The binder covers a stretch of a cache domain-containing protein from Campylobacter hyointestinalis where aromatic side chains and exposed backbone lie beside a hydrophobic patch of strand and helix. It is a 64-residue minibinder that lays a loop over the first region and its last helix over the second. All structures and binding effects described here are computed, and none has been measured.

Target sequence: MQEWLENKKTSLKFISLLVSNFDHTKEQNTIQDILIRSQQIANFSSTYVGYENNTMLSSRLFQSPKDYAPTQRPWYINTVLQNGIYITKPYLDVGLKIQVISICQSIKRENELQGVICGVISFESIKK

Starting binder: NEIEEEISKIAYKLFANQHEYEEEELIEEIMKRFPNLSRETVERILEKLGFISFDSFIEFLAEL

Co-folded model of the target and the binder:
Amino acid sequence: MQEWLENKKTSLKFISLLVSNFDHTKEQNTIQDILIRSQQIANFSSTYVGYENNTMLSSRLFQSPKDYAPTQRPWYINTVLQNGIYITKPYLDVGLKIQVISICQSIKRENELQGVICGVISFESIKK
Amino acid sequence: NEIEEEISKIAYKLFANQHEYEEEELIEEIMKRFPNLSRETVERILEKLGFISFDSFIEFLAEL
């Protein structure tokens, strides 16, 4: 069980590095494709990213509420403060309607924070 | 129950795709919209709907 968590953390770190190579103001379609493929390859229930300009992207087609500000959410703020992998408290994923956690990592380019990327892990997948 | 369904709709609408949320944030928003319900009643309904109280999940994670 501990090894699968470390594998998820390692996968998320690589995904963060990959995504950091792309401009989140001009290349959102490429970043979205990376989110979709990484969700499948690393076996997350979904992947998502919130950027410093409050842009939100997800591997799934869920729409964020109007005026949603990822930079004001606990998962973003706590990830930046952790200076490493942040593991959220459990919550209900509205789109999947299941209990989940997220593991999150900052996205940095040359030590400049760009945003936070997260992978969603369901309780059902962990329990088995 | 119609009250539980209305609370469910409001909770899904307010917290759609926000991912991690604070349970107090959700409880307070529901209590504002249903001032005649006690906090205990709101908590019980939200727990029934799966929005709060993740004790089994937390216990499982603590053993990792």

Each trial makes substitutions in the parent sequence, the best binder so far, and is judged against it.

Trial 1 is F54W/S56R. Binder Phe54 rests on target Pro90, Tyr91 and Gln99, and binder Ser56 on target Phe123. With this pair, the predicted association seems to deteriorate, and the parent stays. No reliable pose emerges. Either larger side chain could crowd the interface.

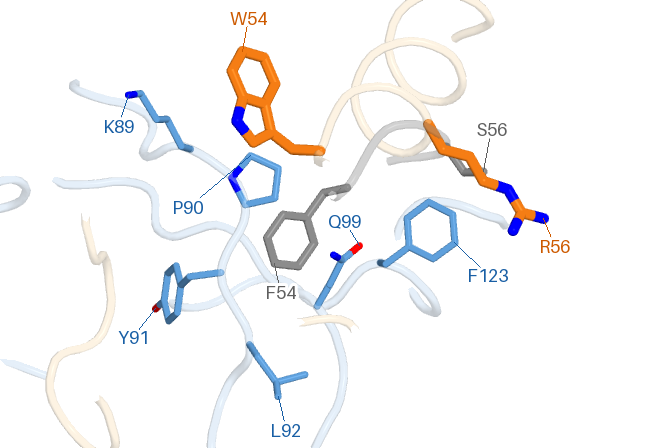
F54W/S56R near target Pro90, Tyr91, Gln99 and Phe123, with old side chains gray, new ones orange and target residues blue. These views use one predicted model apiece and draw its polar contacts as dashes; the description keeps to bonds found in a majority of the models.

Trial 2, E63S, replaces a glutamate in the binder's last helix that has no lasting target contact. The variant is predicted to bind about as strongly and is not kept. Serine makes no steady contact either, which probably explains the indifference.

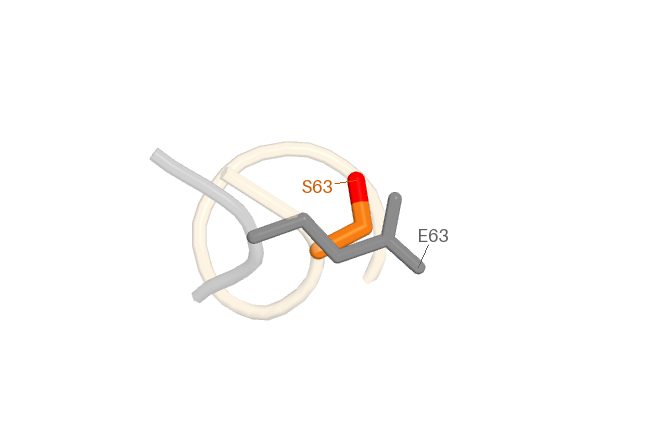
E63S, with no target residue near enough to draw.

Trial 3 is E20Q. Binder Glu20 lies among target Pro74, Trp75, Tyr86, Thr88 and Tyr91, hydrogen bonding to Tyr86 and the backbone of Trp75 and Lys89. Swapping in E20Q is expected to leave a far weaker binder, so it is dropped. The model cannot place it with confidence. Glutamine has similar reach but trades a charged oxygen for a hydrogen bond donor, suggesting that this pocket needs a carboxylate.

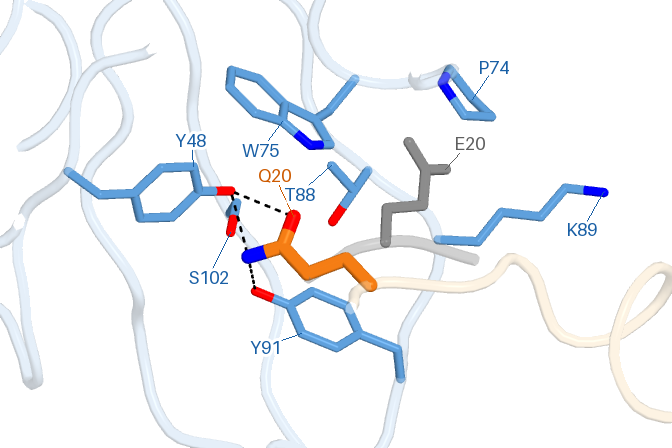
E20Q amid target Pro74, Trp75, Thr88, Lys89 and Tyr91.

Trial 4 is H19V/Y21V. Binder His19 touches target Tyr48 and Tyr91, while binder Tyr21 touches Tyr91 and hydrogen bonds to the target's Leu92 backbone. With both valines, modelled association deteriorates sharply, and the parent stands. No dependable pose is found. Short, branched side chains probably cannot replace these rings, though the blame cannot be divided.

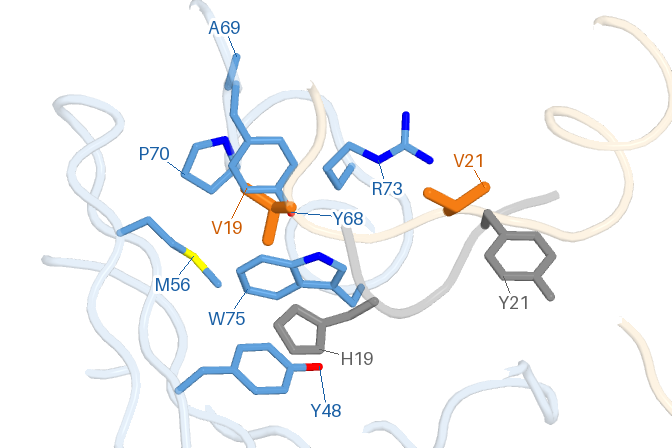
H19V/Y21V laid onto the parent's pose, near target Tyr48, Tyr68 and Trp75.

Trial 5 is F15L/S53G. Binder Phe15 only grazes target Val94, and Ser53 has no steady partner. The variant is predicted to bind more strongly and becomes the parent sequence. Leu15 settles against Val94, Gly53 stays out of contact, and binder Asn17 gains a hydrogen bond to target Ser64. Leucine may fit better, or glycine may relax its loop; the trial cannot separate them.

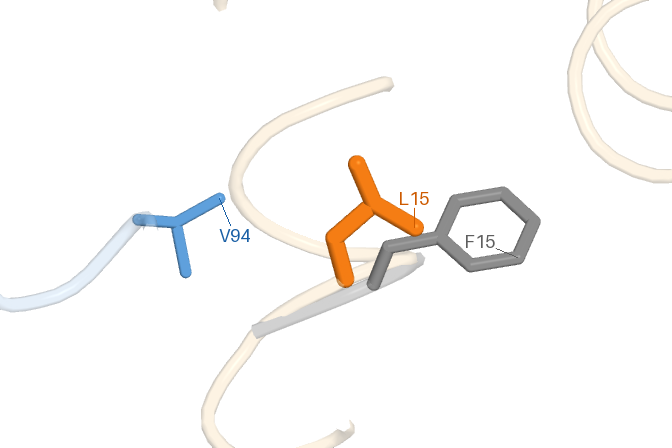
F15L beside target Val94.

Trial 6 is N17Q/L64T. Binder Asn17 hydrogen bonds to target Ser64 and, through its backbone, to Tyr68; binder Leu64 brushes target Gln2. Swapping these in is expected to leave an equally good binder, and the parent is retained. Gln17 gives up those bonds but lies along target Phe62 to Pro65, while the Thr64 backbone bonds to Gln2. Gains and losses may cancel.

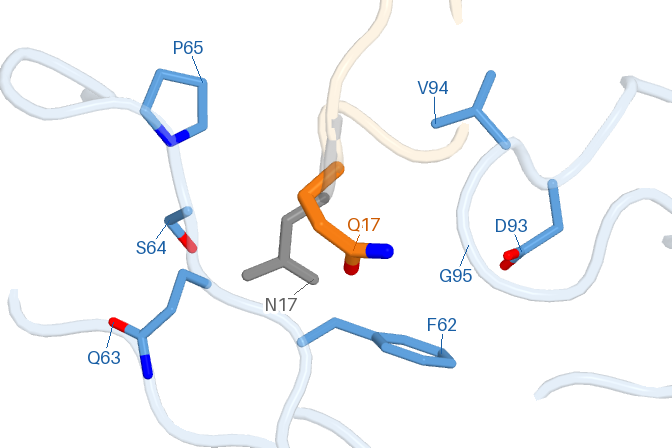
N17Q along target Phe62, Gln63, Ser64 and Pro65.

Trial 7 is E20D/I58A. Binder Glu20 fills its hydrogen bonding pocket, and Ile58 leans on target Pro90. With this pair, computed association deteriorates, and neither is kept. Asp20 touches Trp75 and pairs with target Arg73, but loses the pocket's hydrogen bonds, and Ala58 hardly reaches Pro90. Position 20 seems to need length as well as charge, although the alanine may share the cost.

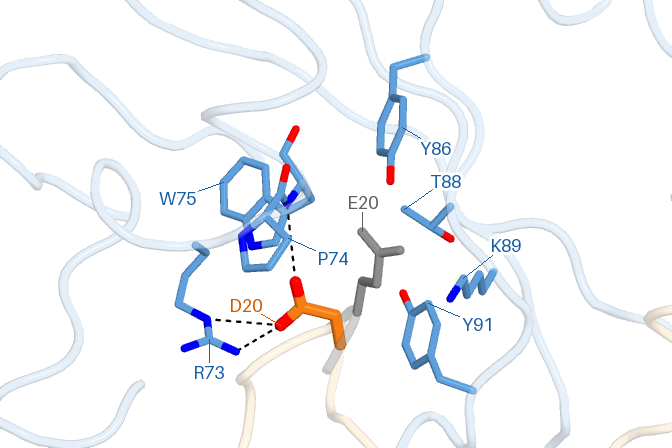
E20D near target Arg73, Trp75, Tyr86 and Lys89.

Trial 8, F54L, changes the binder ring lying over target Pro90, Tyr91, Leu92 and Gln99. The variant is predicted to bind much less strongly and is discarded. Its placement becomes uncertain. Leucine is still hydrophobic, so the ring's broad, flat face is probably what matters.

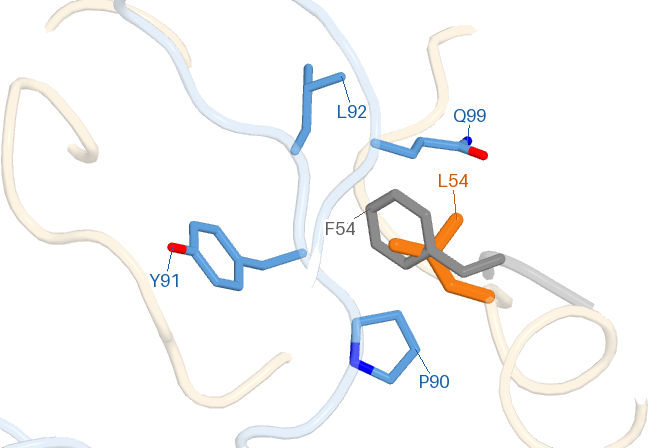
F54L by target Pro90, Tyr91, Leu92 and Gln99.

Trial 9 is E22R/I58V. Binder Glu22 touches target Pro74 and forms a salt bridge with Lys89, while Ile58 contacts Pro90. Swapping these in is expected to give a weaker binder, so the parent stays. Arg22 loses the bridge and puts positive charge near target Arg73, and Val58 loses steady contact. Repulsion and poorer packing could both contribute.

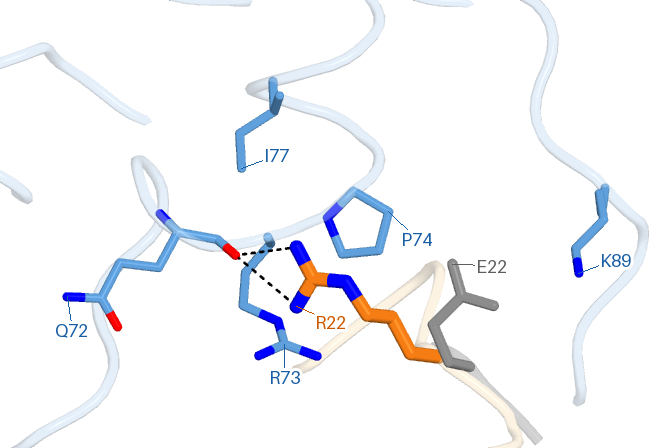
E22R near target Arg73, Pro74 and Lys89.

Trial 10 is Y12D/N17Y. Binder Tyr12 lies against target Val94 and Lys97, and Asn17 bonds to target Ser64 and Tyr68. With this pair, predicted association improves, and the variant becomes the parent sequence. Asp12 still touches Val94 and forms a salt bridge with Lys97. Tyr17 spreads over target Leu61, Ser64, Pro65 and Tyr68, keeping the backbone bond. Either the charge pairing or the wider packing could account for the gain.

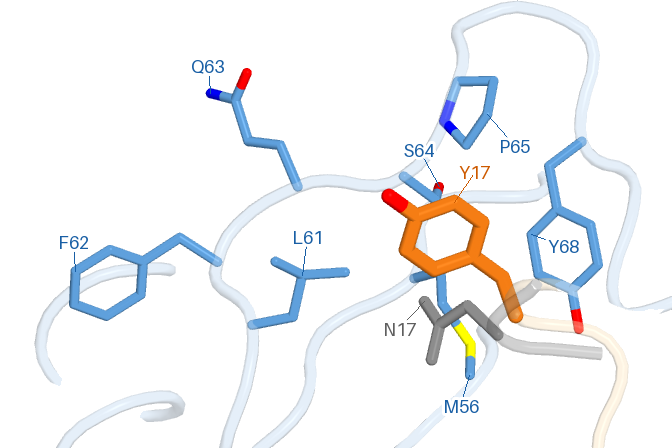
N17Y against target Leu61, Ser64, Pro65 and Tyr68.

Trial 11 tries F54L in this new parent, where Phe54 still covers target Pro90, Tyr91, Leu92 and Gln99. The variant is predicted to bind far less strongly and is set aside. Again no trustworthy pose appears, so the gains elsewhere do not seem to make the ring dispensable.

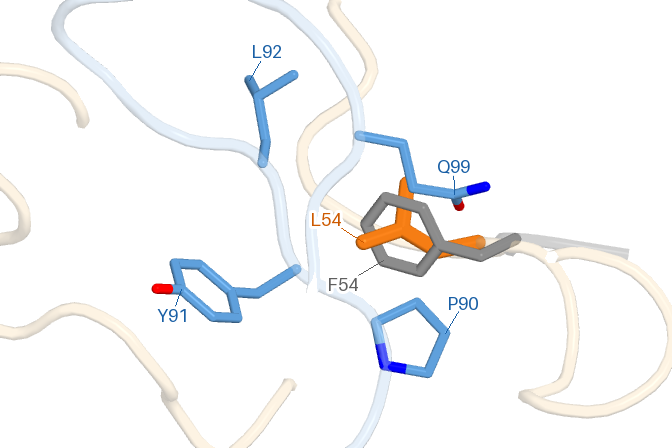
F54L beside target Pro90, Tyr91, Leu92 and Gln99.

Trial 12 is F54L/D55G, changing the same ring and a neighboring binder aspartate without steady target contact. Swapping both in is expected to leave a weaker binder, and the parent stands. Leu54 now sits on Pro90, Tyr91 and Leu92 with a backbone bond to Gln99, and Gly55 skims Pro90, but binder Phe57 loses target Gln99 and Val100. Glycine's flexibility may accommodate leucine, softening the loss without erasing it.

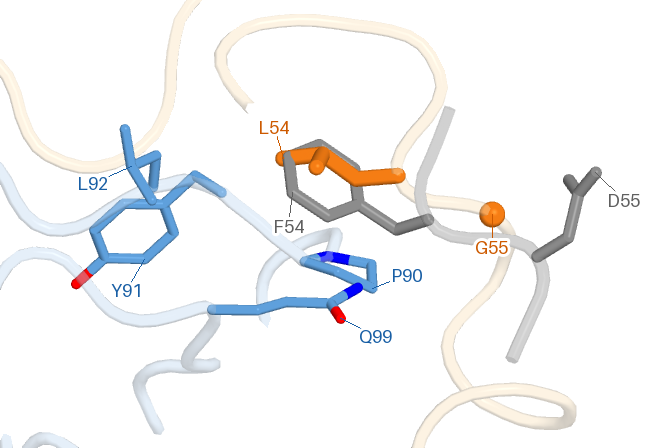
F54L/D55G near target Pro90, Tyr91, Leu92 and Gln99.

Trial 13 is H19F/E63S. Binder His19 nestles against target Tyr48 and Tyr91, now hydrogen bonding to the latter, while Glu63 has no steady partner. With this pair, modelled association deteriorates greatly, and it is dropped. Phe19 keeps both tyrosines and adds target Met56, but cannot form the hydrogen bond. Ser63 remains out of contact and made little difference earlier, so suspicion falls on Phe19.

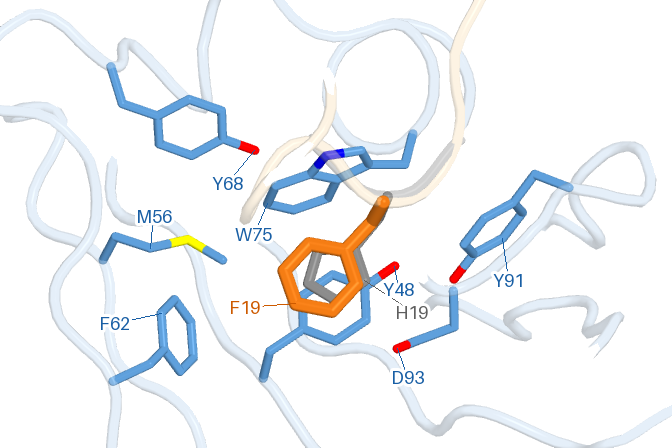
H19F among target Tyr48, Met56 and Tyr91.

Trial 14, A16K, changes a binder loop alanine with no persistent target contact. The variant is predicted to bind much less strongly and is not kept. No credible pose results, and contacts do not explain why. A long, charged side chain might disturb the loop that follows.

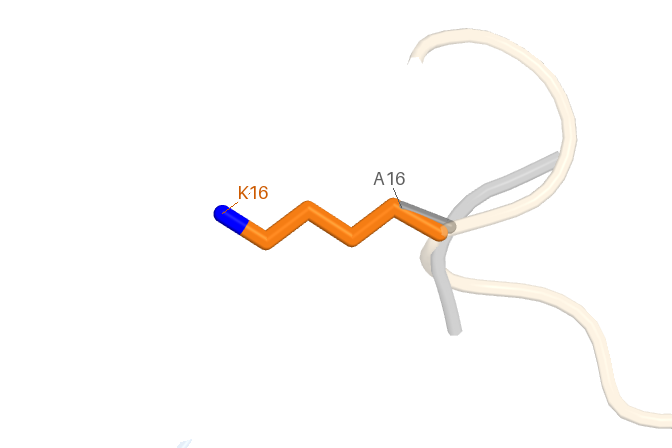
A16K laid onto the parent's pose, with no target residue near enough to draw.

Trial 15 is F60E. Binder Phe60 lies on target Phe123, Ile126 and Lys127. Swapping in F60E is expected to make a far stronger binder, which becomes the parent sequence. Glu60 touches only Phe123, with no salt bridge to Lys127. Meanwhile binder Leu61 gains target Trp4 and Phe123, and the binder's Gly50 backbone bonds to target Gln99. Removing the ring may let the helix seat better, though the contacts only partly explain so large a gain.

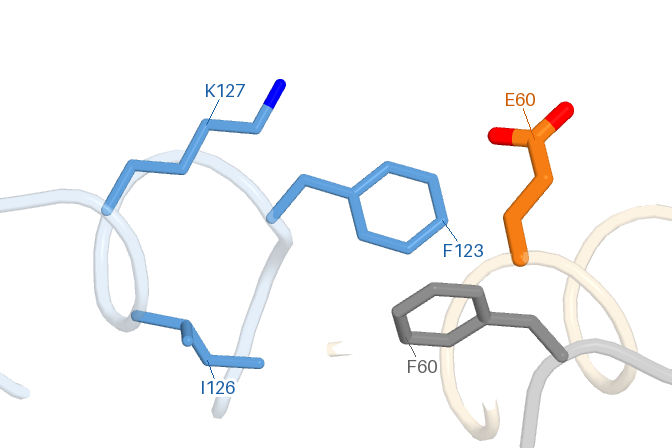
F60E near target Phe123, Ile126 and Lys127.

Trial 16 is F57A. Binder Phe57 sits among target Pro90, Gln99, Val100 and Phe123. With F57A, computed association deteriorates steeply, and the parent stays. Alanine retains only Pro90 and Phe123, and the Gly50 bond and Leu61's contact with Trp4 disappear. This ring probably anchors the helix.

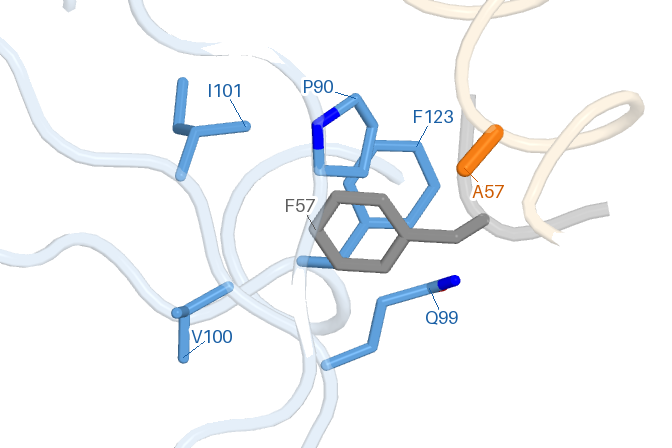
F57A by target Pro90, Gln99, Val100 and Phe123.

Trial 17 is H19F alone, replacing the binder histidine that touches target Tyr48 and bonds to Tyr91. The variant is predicted to bind far less strongly and is discarded. Phenylalanine again reaches Met56 but loses the bond. With the substitution isolated, the likely lesson is that extra hydrophobic contact cannot replace histidine's compact, polar ring.

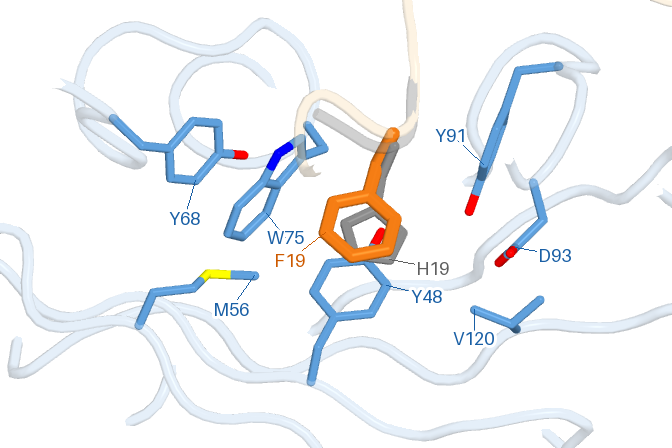
H19F near target Tyr48, Met56, Trp75 and Tyr91.

The best design comes from trial 15 and carries Y12D/F15L/N17Y/S53G/F60E. It has a confidently modelled interface and is predicted to bind far better than the starting binder.

Final binder: NEIEEEISKIADKLLAYQHEYEEEELIEEIMKRFPNLSRETVERILEKLGFIGFDSFIEELAEL

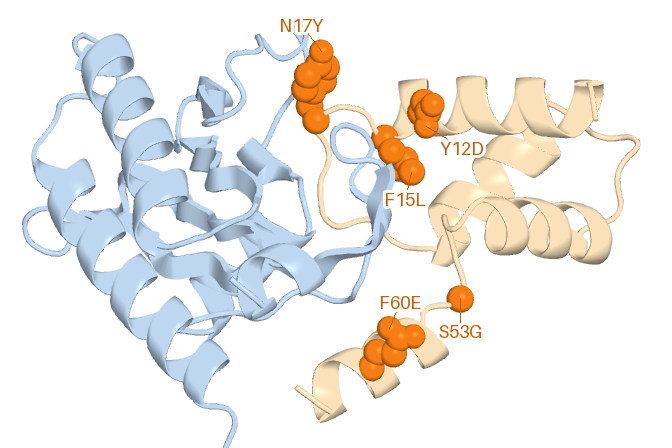
The final complex, target pale blue and binder pale orange, with side chains changed from the start as orange spheres.

For this target, the predictions favor a binder loop with histidine at 19 against target Tyr48 and Tyr91, and glutamate at 20 reaching target Tyr86 and the Trp75 and Lys89 backbone. They also favor phenylalanines at binder positions 54 and 57, around target Pro90 and Gln99, and glutamate over phenylalanine at 60.

Evidence from paired substitutions is less certain. It supports acidic residues at binder positions 12 and 22, facing target Lys97 and Lys89, along with tyrosines at 17 and 21, leucine at 15, glycine at 53 and isoleucine at 58. The predictions argue against neutralizing or shortening Glu20, making position 19 nonpolar, shrinking either anchoring phenylalanine, putting lysine at 16, or bringing positive charge close to target Arg73.